# Minibinder variants against a Petrosaviidae glutathione transferase

The target was a glutathione transferase from Petrosaviidae.

Target sequence: MVVKIYGTGTAVCSQRVMHCLVELGVEFELVEVNLEKMEHKKPEYMAKQPFGQVPYIVDGDFELFESRAIVRYYGAKYVGKGPNLLGRTLEEKARVDQWLDAEAINYNPLVFPIVFNLFVLPRSGVPGNKAEAEAAVEKLDKVLEIYERQLSKTKYLAGNEFTLADLTHIPATRYLVENCNMDHLITGKKHVKAWWEDITSRPAWKKTMSFVESRVSHFYP

Starting binder sequence: MLTERYKKAHERFEKLLKEHRKNFWKELTPELDEIFEDLEVEAKLPEAKKDLDRLRRLVKMSSSFKG

A model of the two together, with the target as the first chain:
């Protein structure tokens, strides 16, 4: 059975799931959900993903939404196949969860208003709210100071191995760096810079982006 | 030649963008559906197609960060 990811290649949370599966060497099919036509908000899609969001996965008889839950599921299902994304001991797993939750609660909600106001709105001919973006940048810079201190102690957020704690940051941060002229938030911090360069240099991340750019639907490891 | 349907859809679209720009991504509204429908009906007009492309891009990008 091939894992089906219902989503789209440009969506942050779809990329998070795809990258995880590529790291694990898992075959999948991207089943396009047309966000431009609001397919994700129609009753038939919302019967499967009740918040009207992407992605949603189907793996045989098993179905799941929330990209951060999906990557935890596959990290556990494919333990021993590729990097150990979840940690090994109870304590290591708790550290991975700690930084995954930090990403979801303290990091991602600050990235979105920056990207929305500085990239999304202007490209649609509407000025963004610069004050909202600037306030979010100031808060994100302080969060990245916390990251800088942690990364001075360990190579990755949850320890000395790459895990889901690092992986989940990549798609949204890429928009920030590449589309919002905010790379200085990263490059101005020695350990955050080294961390970002390390995690984006991973062959699995590069393969994920190549897959997205190719627009084919099926990934073969 | 602009139609009244297009002029009304355009005005509603611009008003929606102005009023919801910082919260546009939070939820689907019936007004968005109506604006989509009117613009699609008028899509032979270059102006309507331009507005339709803008709206599609906004919905796609605003929907890309949650899930």
């Amino acid at each position: 059975m091939v894992v089906k990811i219902y989503g789209t290649g440009t969506a942050v949370c779809s990329q998070r799931v795809m990258h995880c599966l590529v790291e694990l060497g898992v075959e999948f099919e991207l089943v396009e959900v047309n966000l431009e036509k609001m397919e994700h908000k129609k009753p038939e899609y919302m019967a499967k993903q009740p918040f009207g969001q992407v992605p949603y996965i189907v793996d045989g008889d098993f179905e799941l939404f929330e990209s951060r839950a999906i990557v935890r599921y596959y990290g556990a299902k494919y333990v021993g196949k590729g990097p150990n994304l979840l940690g090994r001991t109870l304590e290591e797993k708790a550290r991975v969860d700690q930084w995954l939750d930090a990403e979801a609660i303290n990091y991602n909600p600050l990235v979105f208003p920056i990207v929305f106001n500085l990239f999304v709105l202007p490209r649609s001919g509407v000025p963004g709210n610069k004050a909202e973006a600037e306030a979010a940048v100031e808060k994100l810079d302080k969060v990245l100071e916390i990251y800088e201190r942690q990364l001075s102690k360990t190579k990755y957020l949850a320890g000395n191995e790459f895990t889901l704690a690092d992986l989940t940051h990549i798609p949204a941060t890429r928009y920030l760096v590449e589309n919002c002229n905010m790379d200085h938030l990263i490059t101005g911090k020695k350990h955050v810079k080294a961390w970002w360069e390390d995690i984006t240099s991973r062959p699995a991340w590069k393969k994920t982006m190549s897959f997205v750019e190719s627009r084919v639907s099926h990934f073969y490891p | 030649m602009l139609t009244e349907r297009y002029k009304k859809a355009h005005e509603r679209f611009e008003k929606l963008l102005k009023e919801h720009r910082k919260n546009f991504w939070k939820e689907l509204t019936p007004e968005l559906d109506e604006i989509f429908e009117d613009l699609e009906v008028e899509a032979k007009l270059p102006e309507a197609k331009k507005d339709l492309d803008r709206l599609r891009r906004l919905v796609k990008m605003s929907s890309s960060f949650k899930g």

All structures and outcomes here came from computational prediction, and none from an experiment.

## The binder's third helix and tail

The first design made the replacement Arg57→Gln in the binder's third helix, where the arginine hydrogen-bonded to the backbone of target Arg123. Versus the starting sequence, it was predicted to bind about equally well, so the start remained the working design. Gln57 only grazed Arg123, which suggested that the hydrogen bond contributed little on balance.

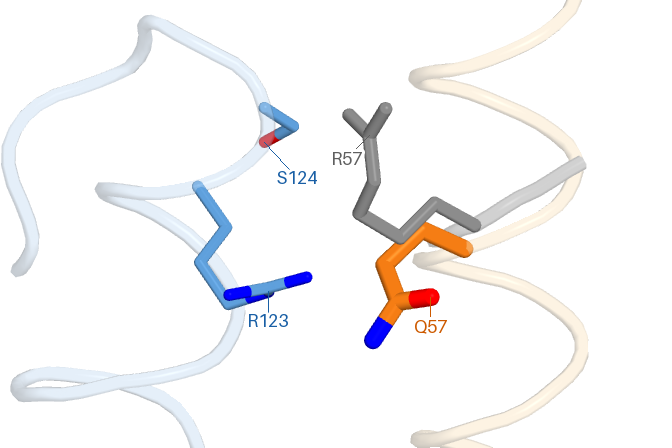
Arg57→Gln beside target Arg123 and Ser124, with the old side chain gray, the new one orange and target residues blue. Each close-up shows one of several predicted models, with close polar atoms joined by dashes; only those that persist from model to model count as bonds in the text.

Arg56→Asn changed the neighbouring arginine, which lay against target Glu36. Predicted affinity fell. The variant could not be placed reliably on the target, but losing a long, positive side chain beside an acidic residue was a plausible cause.

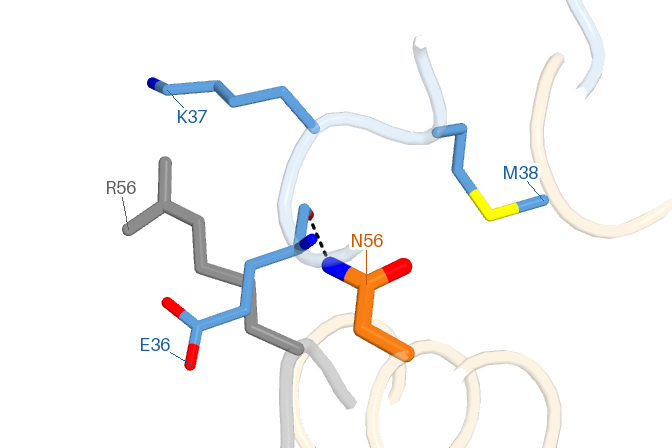
Arg56→Asn near target Glu36, Lys37 and Met38.

Phe36→Pro/Arg56→Met/Phe65→Tyr altered three binder contacts: Phe36 with target Met38, Arg56 with target Glu36, and the tail's Phe65 with target Val12, Phe112, Val115, Ala172 and Tyr175. The combination reduced modelled binding and gave no dependable pose. Proline may have distorted the second helix, methionine removed a charge, and tyrosine brought a hydroxyl to a largely nonpolar pocket; any of these could have contributed.

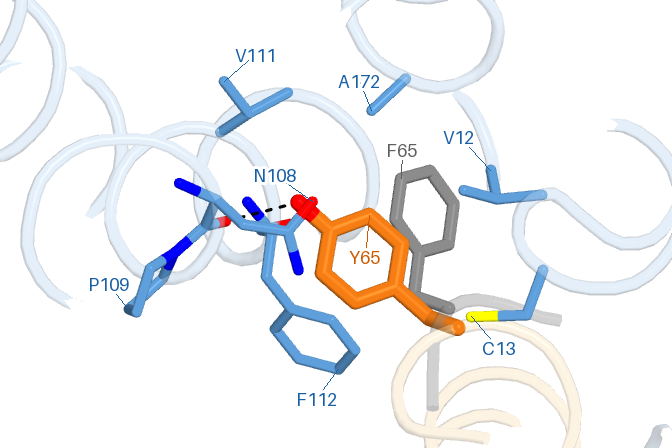
Phe65→Tyr among target residues including Val12, Phe112 and Ala172.

Gly67→His replaced the binder's last residue, whose backbone hydrogen-bonded to target Ser67. Following this replacement, the complex was predicted to be less stable. Its geometry was uncertain, though a bulky ring may have kept the chain end from settling where glycine had.

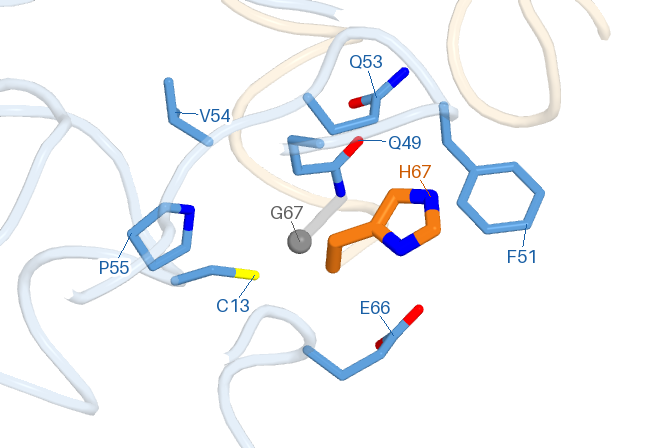
Gly67→His near target Gln53, Val54, Pro55 and Glu66.

In Leu32→Phe/Arg54→Ser/Gly67→Gln, the leucine had touched target Met38, the arginine had rested on target Ser124 and hydrogen-bonded to its backbone, and the glycine had held target Ser67. The variant showed reduced binding in the prediction. Its contacts could not be assigned. The result fitted a preference for a terminal glycine, without clearing the other two replacements.

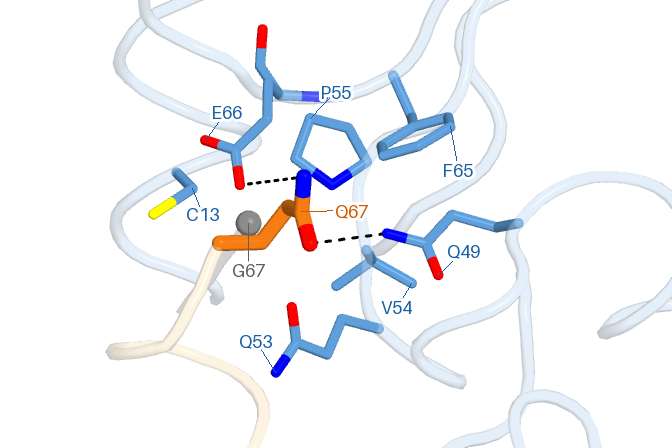
Gly67→Gln near target Cys13, Gln53, Val54 and Glu66.

## Contacts around target Phe116, Val126 and Met38

Phe24→Asn removed a ring that lay on target Phe116 from the loop after the binder's first helix. Compared with the working design, it was expected to bind about as well, and it was not kept. Asn24 met target Glu132 instead, and the backbone of binder Arg21 gained a hydrogen bond to target Asn129. These may have offset the lost aromatic contact.

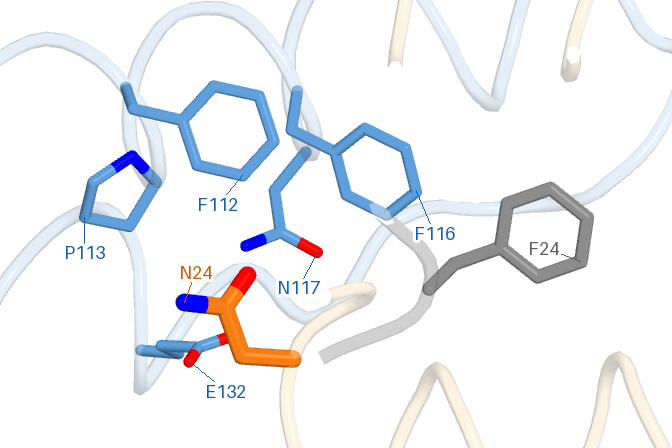
Phe24→Asn near target Phe112, Phe116 and Glu132, with the old binder laid onto the new pose.

Arg54→Glu/Leu58→Val/Val59→Ile changed third-helix residues that touched, respectively, target Ser124, target Leu121 and Ser124, and target Met38. Computed affinity was reduced, and no trustworthy pose emerged. The charge reversal or the shorter, less helix-friendly valine might have been responsible, but their effects could not be separated.

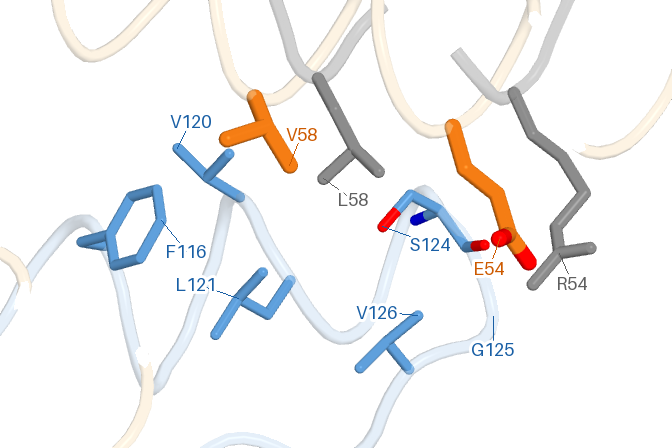
Arg54→Glu/Leu58→Val near target Phe116, Leu121, Ser124 and Val126.

Leu58→Met/Lys60→Asn/Gly67→Phe replaced the same leucine, a lysine lying along target Leu35 and Glu36, and the glycine bonded to target Ser67. The effect was a large drop in predicted binding. With no reliable structure, crowding at the chain end and loss of the lysine's charge remained only candidate explanations.

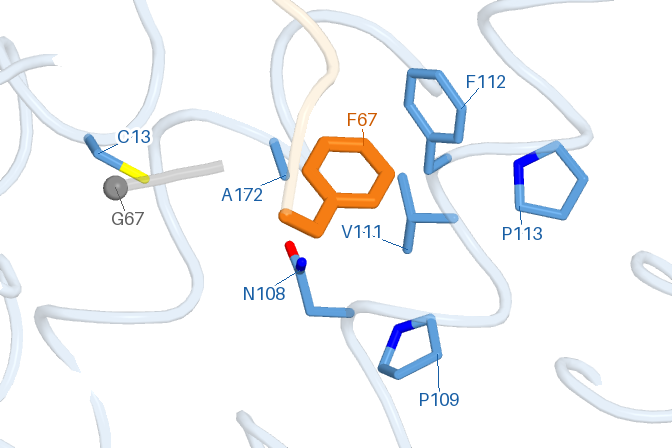
Gly67→Phe near target Cys13, Phe112 and Ala172, with the variant laid onto the earlier design's pose.

Leu17→Met changed a first-helix residue in contact with target Val126. Afterwards the modelled complex was about equally stable, and leucine was retained. Methionine reached the same valine, so either flexible nonpolar side chain appeared adequate there.

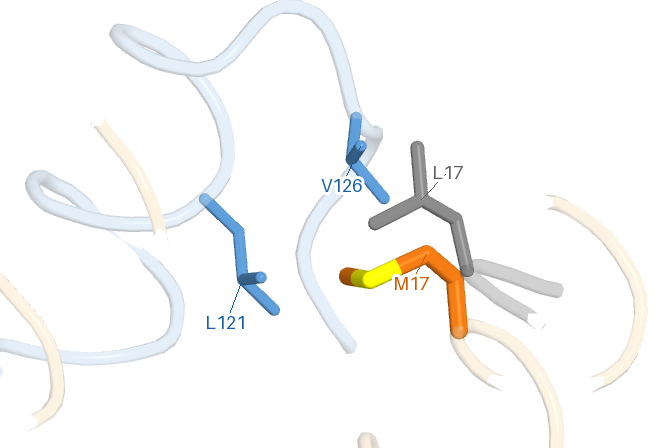
Leu17→Met beside target Leu121 and Val126.

Leu32→Asn/Lys66→Leu/Gly67→Ala altered the binder's contacts with target Met38, Gln53 and Ser67, in that order. This variant showed weaker predicted binding, and its placement was unresolved. Even a methyl group may have been unwelcome at the chain end, although the polarity changes at the other two positions could equally have explained the loss.

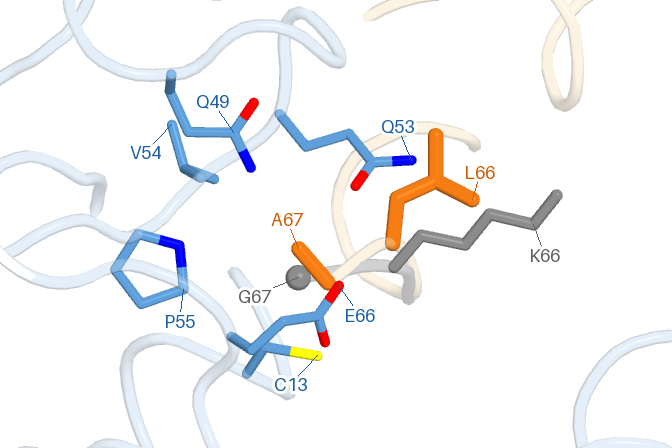
Lys66→Leu/Gly67→Ala near target Gln53, Val54 and Pro55.

Leu28→Trp enlarged a binder loop residue that rested on target Met38. Against the working design, it was predicted to bind similarly and was set aside. Tryptophan kept Met38 and also reached target Lys41, so there seemed to be room for a large ring but little reward for it.

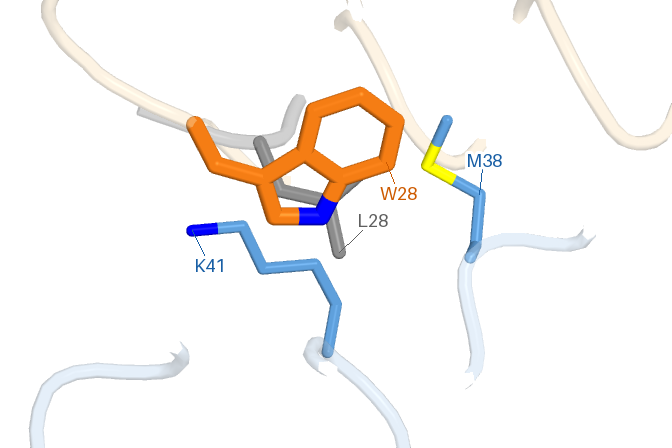
Leu28→Trp beside target Met38 and Lys41.

Lys60→Asn, this time alone, removed the lysine next to target Leu35 and Glu36. Expected affinity was lower. No pose was firm enough to interpret, but the result echoed Arg56→Asn: in both, a short neutral amide had replaced a long basic side chain near Glu36, so reach, charge or both probably mattered.

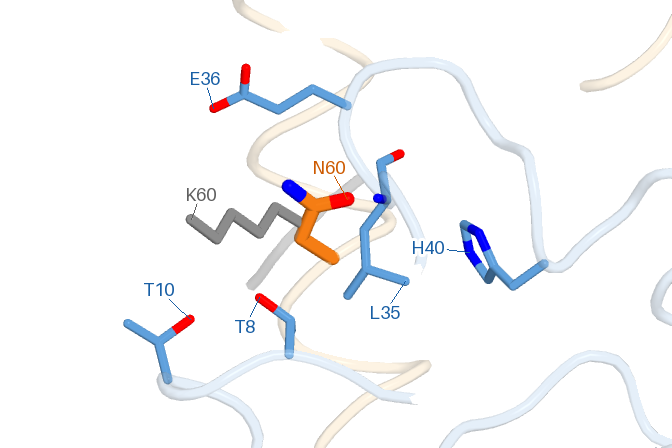
Lys60→Asn near target Leu35, Glu36 and His40.

## The binder's second helix and the loop before it

Asp33→Glu added one methylene to a second-helix residue that only brushed target Met38. This greatly boosted predicted binding, and the variant became the working design.

Glu33 itself held no consistent contact with the target. Elsewhere, binder Lys22 gained target Phe116 and binder Leu28 gained target Lys42, while binder Phe65 lost target Ala172 and binder Arg57 came close to the like charge of target Arg123. The binder may have shifted its seating, but these contacts did not explain so large a gain.

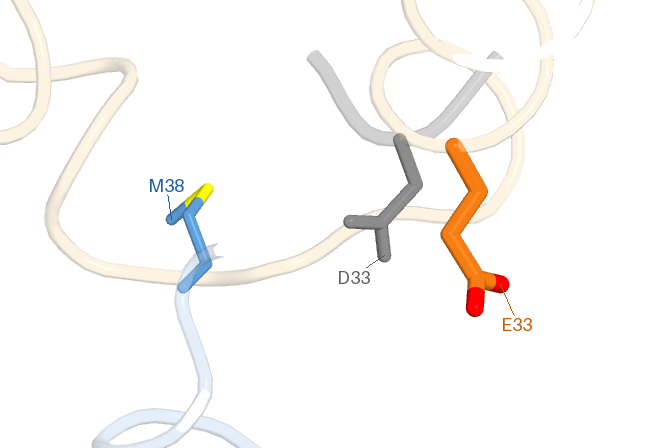
Asp33→Glu beside target Met38.

Phe24→Pro was made on this Glu33 background, in which Phe24 no longer had a persistent target partner. Following the replacement, the complex was predicted to be far less stable, and the working design stood.

Pro24 touched target Phe112 and Phe116, while binder His20, Trp25 and Leu58 gained contacts with target Phe116, Pro109 and Ser124, respectively. However, binder Lys22 lost both Phe116 and a salt bridge to target Glu132, and binder Leu28 left target Met38. Proline's constrained backbone may have reshaped the loop at a cost the new contacts did not repay.

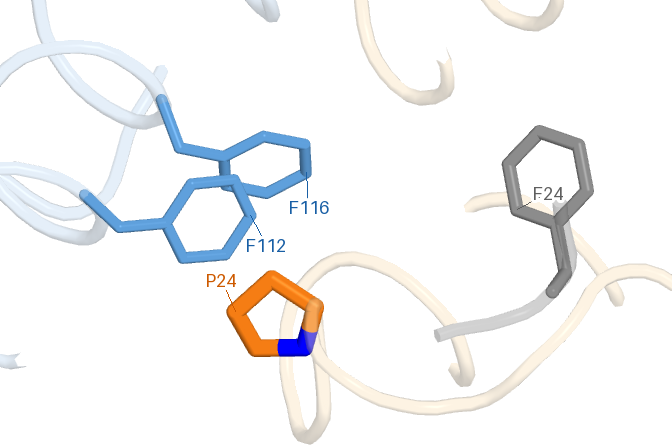
Phe24→Pro beside target Phe112 and Phe116, with the old binder laid onto the new pose.

## The target surface from Phe112 to Ser124

Phe24→Pro/Leu32→Thr/Arg57→Phe combined that proline with replacements of the leucine on target Met38 and the arginine that lay against target Arg123, hydrogen-bonded to its backbone. The variant showed improved binding in the model, and all three replacements joined the working design.

Phe57 lay against target Phe119, Val120 and Arg123, Pro24 met target Phe112, Phe116 and Glu132, and Thr32 kept Met38. Binder Leu17 and His20 gained target Ser124 and Phe116, and binder Arg21 hydrogen-bonded to the backbone of target Gly128. Binder Lys22 again lost its partners, and binder Leu28 lost target Lys42. Exchanging charge repulsion for nonpolar contact at position 57 was a plausible benefit, but no design isolated it. Nor was it clear whether proline helped here or was merely compensated for.

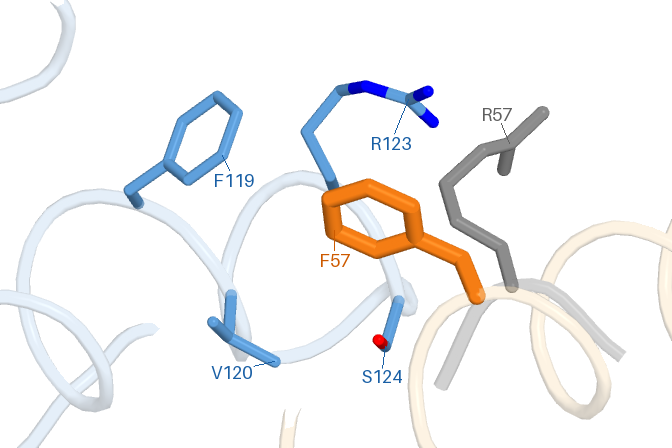
Arg57→Phe beside target Phe119, Val120, Arg123 and Ser124.

Leu58→Phe enlarged a third-helix residue that by then touched target Phe116. Versus the working design, it was predicted to bind better and was carried forward. Phe58 spanned target Phe116 and Ser124, and binder Arg21 settled against target Gly128, although binder Leu28 lost target Lys41 and binder Met61 lost target Phe119. A broad ring probably covered this surface more fully than leucine. Valine and methionine had appeared here only in combinations on the starting background, so they offered no clean comparison.

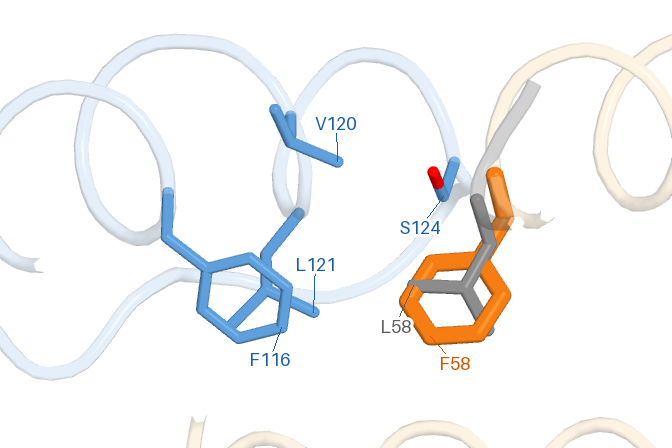
Leu58→Phe near target Phe116, Val120, Leu121 and Ser124.

## The interface as a whole

The best design carried Phe24→Pro/Leu32→Thr/Asp33→Glu/Arg57→Phe/Leu58→Phe. It was predicted to bind far better than the start, with a confidently modelled interface in which Glu33 touched target Met38 and formed a salt bridge with target Lys42.

Final binder sequence: MLTERYKKAHERFEKLLKEHRKNPWKELTPETEEIFEDLEVEAKLPEAKKDLDRLRFFVKMSSSFKG

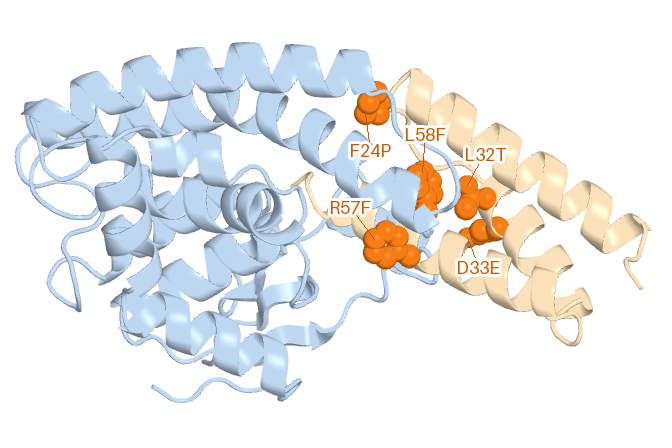
The final complex, with the target pale blue, the binder pale orange and side chains that differ from the start as orange spheres.

The predictions favored nonpolar coverage of the target from Phe112 to Ser124, supplied by binder Pro24, Trp25, Phe57, Phe58 and Met61, with the clearest evidence for an aromatic ring at 58. They favored glutamate over aspartate at binder position 33, and long basic side chains at 56 and 60 beside target Glu36. Toward the chain end, the best design kept binder Ser63 bonded to target His40, binder Phe65 in its nonpolar pocket and binder Gly67 bonded to target Ser67. Binder positions 17 and 28 tolerated the other hydrophobic residues tried.

The predictions argued against asparagine at binder position 56 or 60, against proline at 24 without its accompanying replacements, and against giving up the terminal glycine: every design that did so fared worse, though only histidine was tested alone.